The binder covers a surface of DELTA-sagatoxin-Srs1a formed mainly by two loops. One is rich in small residues that leave its backbone accessible, while the other carries tyrosines, methionines and an aspartate. Neighbouring strand and helix residues complete the site.

Target sequence: MPHRVCSVEINNNSGSYTLSNPRVFTESGCCEIPLPPMVGPCSAASGLFNKTSGAATGSVGVFTYDLYNPDLNDYSHVMAVMFSVPYDRMMYSNWFAVGIFERGNDCDYNLYDVMYNGSENYFVRAKADGSCISYEGDYVIVSASMSDSGEAVLRLDLSDTGMY

The starting design is a helical minibinder of 79 residues: MTPEQRKIMIEELAKVAREVRAEAKAAGGGMDAVEFDKILDARQTVVYKALHLEFTGETEYDDDEVDEFFAKALALAKQ

Co-folded model of the target and the binder:
């Protein structure tokens, strides 16, 4: 009946970076369709997060991919995406965030909490309204939009900054 | 569960939703969405389990049926 879903669509439009080693932390709900283990340059992927059946809770969490560049032998950074589709959408809005963190940051409650509640330091956060936000790292840009719906779509794009 | 029992269930679950919404408004922005949803879920689950046992005599229930009752309750609470 009332679905609380975050459908993730990823487009890796970077020339050199592979998204690898996906990790997930769900504060509410579960990951129904897992993120693929690798998303290479010029490739696309999808995943799906659902609310918990039989519970008045939403679809809320964070996922990460390692940012791997074989040309630079660089795996020092992690792309992070926070999503929040609350159950009572009359009281609360959908929110999302994207960022790039140093390797060593775990995909756990702390990362979720920082990206949802914390000061924007290695990420940007916005209320979901379909508009795009972007976080620019040294070599790649993480861009995303999220719909304002109980069955939300989060569209993520990884692209080059032009710095090499 | 009879039509009358289903109506009572939805009404009691809606009462819970209204109470939690009122508490969140009284908190003036101090209750975030995850905290709100956890409180709502906990309280509605207590009510659902108690009435389900009273109305059917069973302790086990179908999560899909719970989802339908919770959804109807949330909609009723808007009115």

All structures and outcomes here come from computational prediction, and none has been measured. Each trial makes one mutation in the binder and compares the result with the best design so far. A mutation is carried forward only if predicted affinity improves.

The first trial, V34T, leaves predicted affinity about the same. Val34, on the binder's second helix, rests against the target's Glu27 and Val60. Threonine is similar in shape but has a hydroxyl: it keeps the Glu27 contact, loses Val60 and forms a hydrogen bond with target Tyr112. The polar gain may simply offset the lost packing, and valine stays.

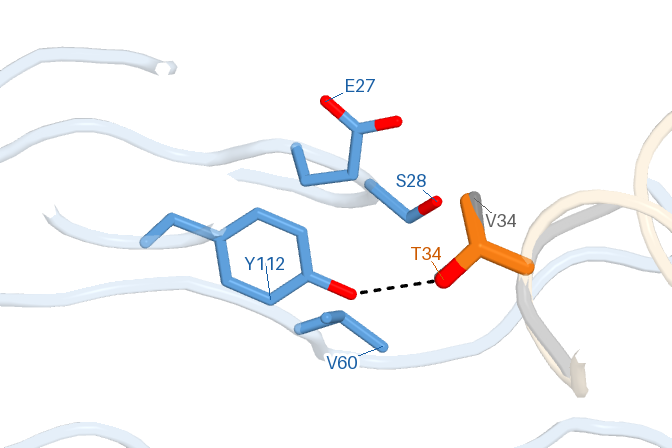
V34T, with the old side chain in gray, the new one in orange, and target residues Glu27, Val60 and Tyr112 in blue. In every panel, a dashed line is a polar contact in that particular model; the text follows the consensus of the predictions, so the two can differ.

R21H is expected to reduce affinity. From the binder's first helix, Arg21 forms a salt bridge with target Asp88 and lies against target Met91. Histidine still touches Met91 but offers Asp88 only a hydrogen bond, and binder Lys25 loses its own Met91 contact. In this setting, a shorter, mostly neutral side chain is probably a poorer partner for the carboxylate.

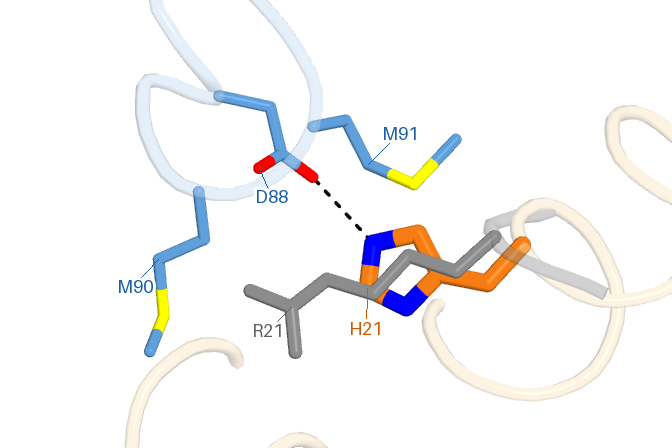
R21H beside target residues Asp88, Met90 and Met91.

With D41K, predicted affinity is much lower. Asp41, on the binder's second helix, sits against target Ala55, Ala56 and Thr57 and hydrogen bonds to the backbone of Ala56. Lysine touches the same residues but loses that bond, while binder Asp37 trades its Thr57 contact for a hydrogen bond to the backbone of target Gly58. A carboxylate can accept a hydrogen bond from a backbone amide and lysine cannot, which likely contributes to the drop.

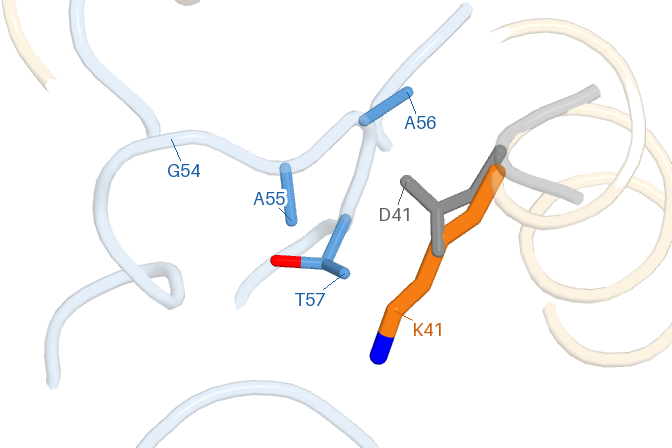
D41K with target residues Ala55, Ala56 and Thr57.

K38R makes little difference to expected affinity. The binder's Lys38, also on the second helix, forms a salt bridge with target Glu27, whereas arginine finds no lasting contact despite having the same charge. The bridge therefore seems to contribute little, as is common for charge pairs exposed to water.

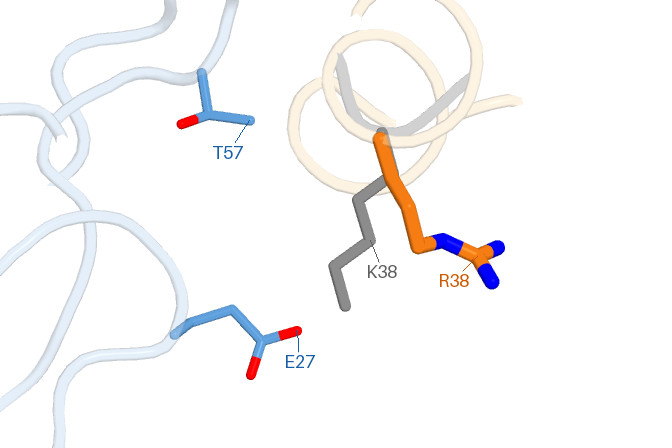
K38R and the target's Glu27 and Thr57.

Predicted affinity holds level with A33M. Early in the binder's second helix, Ala33 touches target Tyr92. The longer methionine also reaches target Val60 and Pro86, but binder Val34 loses its contact with Val60. Some of the new packing may merely replace what a neighbour already supplies.

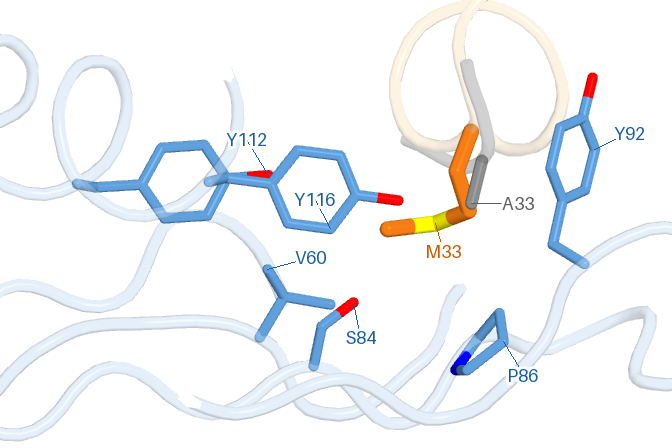
A33M among target residues including Val60, Pro86 and Tyr92.

K78M is expected neither to enhance nor to reduce affinity. Lys78, near the end of the binder's third helix, leans on target Met90, and methionine does the same. Both have long, flexible chains, so this contact appears not to depend on the lysine's charge.

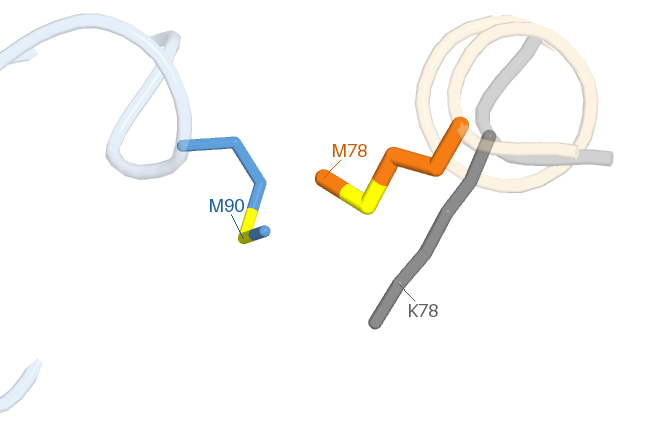
K78M next to the target's Met90.

After F36Q, predicted affinity is essentially unchanged. Phe36, on the binder's second helix, lies against target Asp88, Met91 and Tyr92. Glutamine still packs against Met91 and Tyr92 and adds hydrogen bonds to Asp88 and Tyr92, but gives up the packing against Asp88. This partly polar patch seems to accept hydrogen bonds as an even trade for the ring.

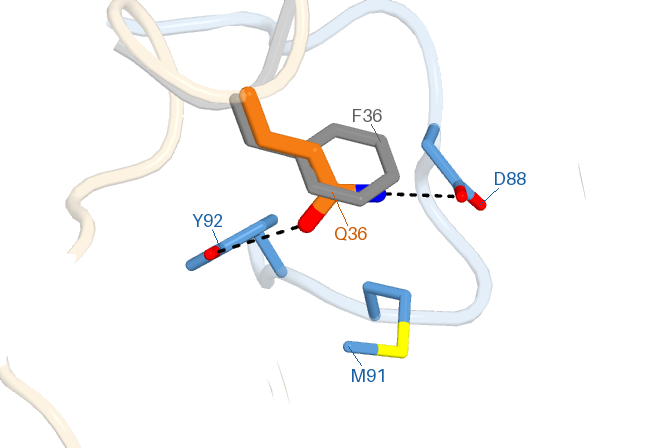
F36Q with target residues Asp88, Met91 and Tyr92.

D41E lowers predicted affinity. Glutamate preserves the aspartate's charge, its packing against target Ala55, Ala56 and Thr57, and its hydrogen bond to the Ala56 backbone, so the contacts do not explain the loss. One possibility is that the extra methylene fits awkwardly where the binder's helix runs close to the loop.

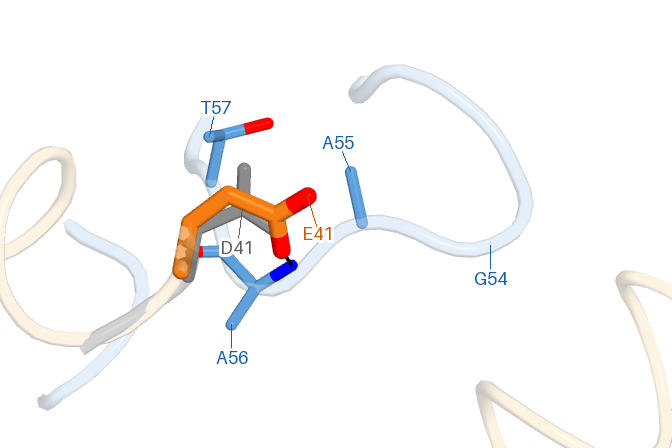
D41E beside the target loop from Gly54 to Thr57.

D41L is expected to reduce affinity sharply. Leucine touches target Ala55 and Ala56 but loses both Thr57 and the bond to the Ala56 backbone. New hydrogen bonds from binder Asp37 and Asp67 to the backbone of target Gly58 and Ala55, respectively, do not compensate. Taken together, the replacements suggest that position 41 needs a short hydrogen bond acceptor: lengthening it has a cost, and removing it costs far more.

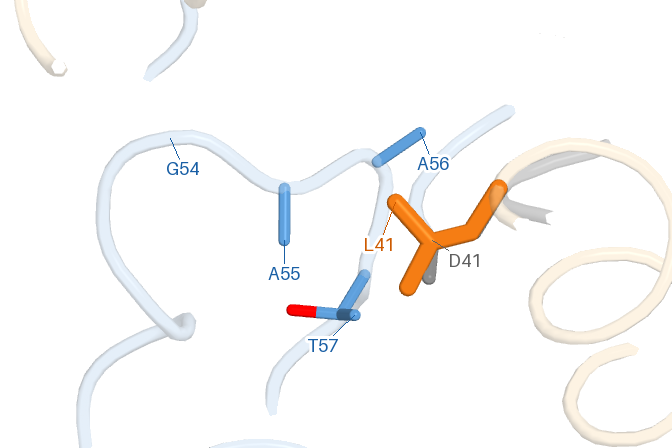
D41L and target residues Ala55, Ala56 and Thr57.

With F36H, predicted affinity is higher. Histidine keeps the phenylalanine's packing against target Asp88, Met91 and Tyr92 and adds a hydrogen bond to Asp88. Glutamine also bonds to Asp88 without any predicted benefit, so the advantage probably lies in having a flat ring and a polar group in one side chain. The F36H variant becomes the best design so far.

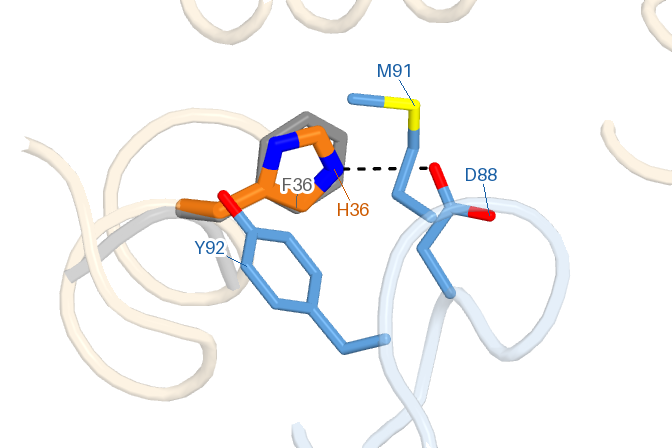
F36H alongside the target's Asp88, Met91 and Tyr92.

D63L, made on top of F36H, has no appreciable effect on predicted affinity. At this position on the binder's third helix, aspartate and leucine both touch target Ser53 and Gly54. Elsewhere, binder Asp32 gains a contact with target Tyr116, and binder His36 loses one with target Met91. Serine and glycine offer little hydrophobic surface, which may be why leucine brings no gain.

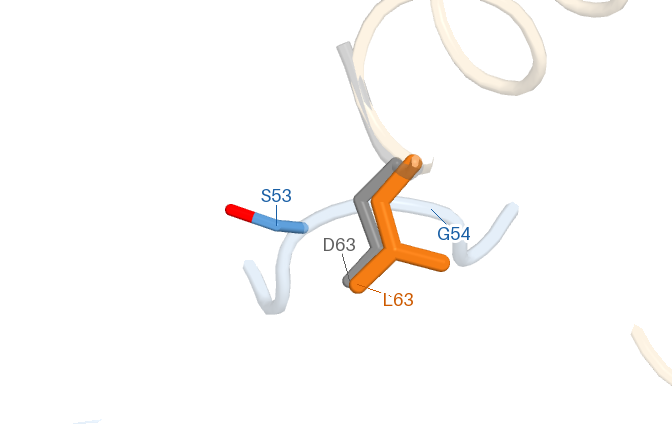
D63L near target residues Ser53 and Gly54.

Expected affinity stays about the same with F70I. Phe70, on the binder's third helix, covers target Ala55 and Ala56, while isoleucine touches Ala56 and target Tyr87. One hydrophobic contact apparently substitutes for another, with no particular need for an aromatic ring.

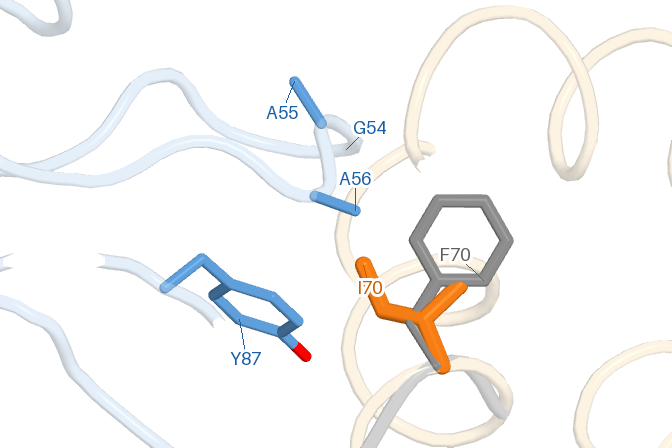
F70I with the target's Ala55, Ala56 and Tyr87.

A24S leaves predicted affinity roughly where it is. Ala24, on the binder's first helix, only grazes target Met91 and Tyr92, and serine does likewise. The side chain remains small and its hydroxyl finds no partner on the target, which fits the lack of change.

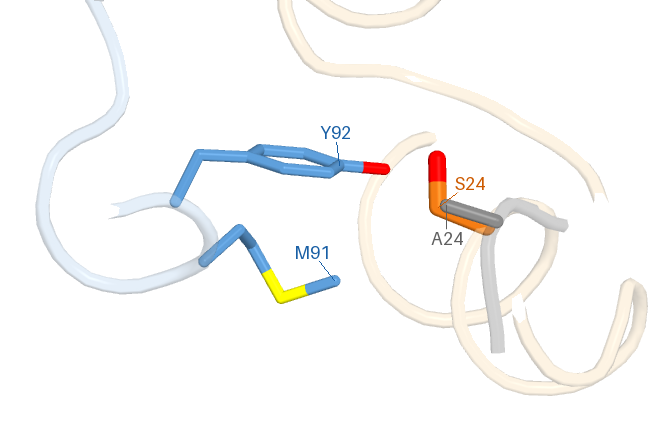
A24S and target residues Met91 and Tyr92.

K78Y is expected to enhance affinity. Like lysine, tyrosine touches target Met90, but it also packs against target Asp88 and hydrogen bonds to it. Since methionine here touches only Met90 and brings no gain, reaching Asp88 is a plausible source of the benefit.

The surroundings shift too. Binder Arg21 loses its salt bridge to Asp88 and a contact with Met90, and binder His36 loses its hydrogen bond to Asp88. Meanwhile, binder Ala24 settles against target Met91, and binder Asp32 against target Tyr116. The improvement may reflect this whole rearrangement. The best design so far now carries F36H and K78Y.

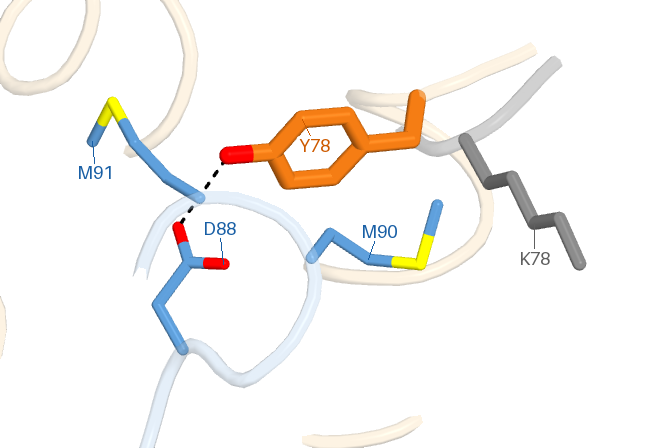
K78Y beside target residues Asp88, Met90 and Met91.

Predicted affinity falls with A24L. The binder's Ala24 now rests on target Met91, and leucine touches the same residue without gaining another partner. The contacts give no clear cause, although the larger side chain may crowd a gap that a methyl group already fills.

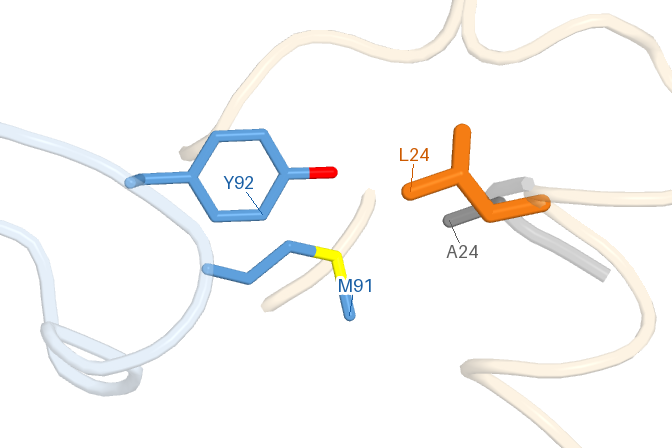
A24L next to the target's Met91 and Tyr92.

A24E is also expected to reduce affinity. Glutamate only brushes target Met91 and Tyr92, giving up alanine's closer contact with Met91. Binder His36 regains its hydrogen bond to target Asp88, but binder Asp32 loses target Tyr116. With serine tolerated earlier and both leucine and glutamate disfavored, size is a likely common factor, and a charge beside methionine may add to the cost.

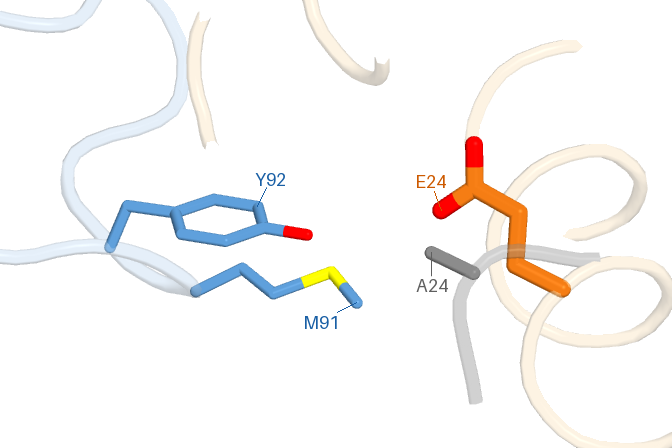
A24E with target residues Met91 and Tyr92.

E68D produces no clear change in predicted affinity. Glu68, on the binder's third helix, touches target Met1 in the starting design but has no stable target contact in the best design so far. Aspartate has none either, so shortening this side chain presumably leaves the interface undisturbed.

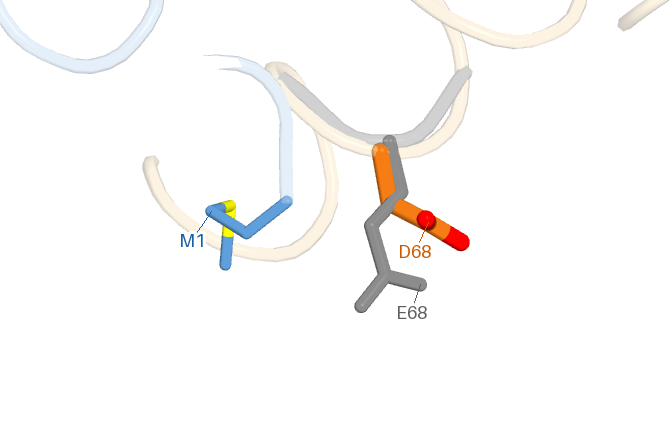
E68D and the target's Met1.

With L40A, expected affinity is about the same. Leu40, on the binder's second helix, lies against target Ala56 and Tyr87, and alanine maintains neither contact. The contacts do not explain why this costs so little, a reminder that a residue can sit in an interface without contributing much. Leucine is retained.

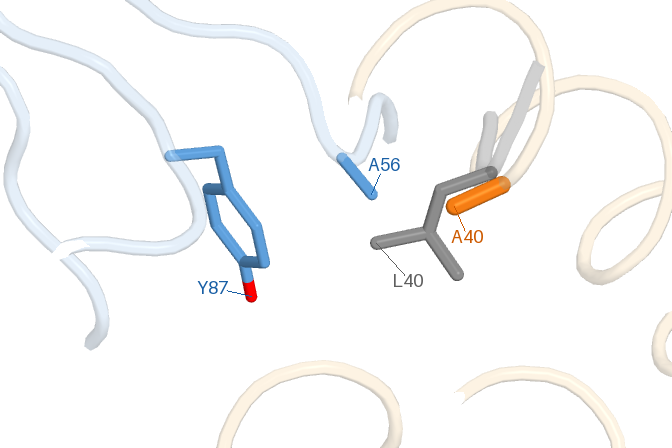
L40A near target residues Ala56 and Tyr87.

The best design overall combines F36H and K78Y. Its predicted affinity is higher than that of the starting design, and its interface is modelled with confidence.

Final sequence: MTPEQRKIMIEELAKVAREVRAEAKAAGGGMDAVEHDKILDARQTVVYKALHLEFTGETEYDDDEVDEFFAKALALAYQ

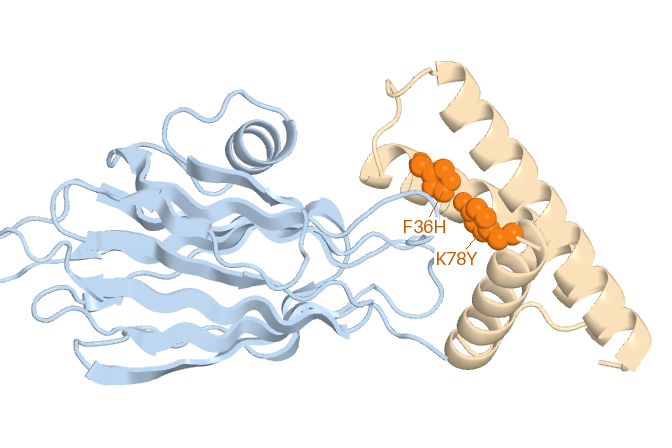
The final complex, with the target in pale blue, the binder in pale orange, and the binder's His36 and Tyr78 side chains as orange spheres.

The predictions favor a binder that meets the target's accessible backbone with short carboxylates. Binder Asp41, bonded to the backbone of target Ala56, is the most sensitive position tested: glutamate lowers predicted affinity, and lysine or leucine lowers it greatly. Binder Asp37 makes similar bonds to target Tyr87 and Asp88, as does binder Asp67 to target Gly54, though no trial tests their importance.

Around the target's Asp88, Met90, Met91 and Tyr92, the predictions favor rings that carry a polar group, namely histidine at binder position 36 and tyrosine at 78. Nearby, binder position 24 is best kept small, avoiding leucine and glutamate. Arginine is preferred to histidine at binder position 21 in the starting design, although its salt bridge is absent from the final one.

Binder positions 33, 34, 38, 40, 63, 68 and 70 each tolerate the one replacement tried, and extra hydrophobic bulk at 33 or 63 brings no predicted gain. Overall, the modelled interface does best when the short aspartate against the target's small-residue loop is preserved and the patch around target Asp88 is met by side chains that can both pack and hydrogen bond.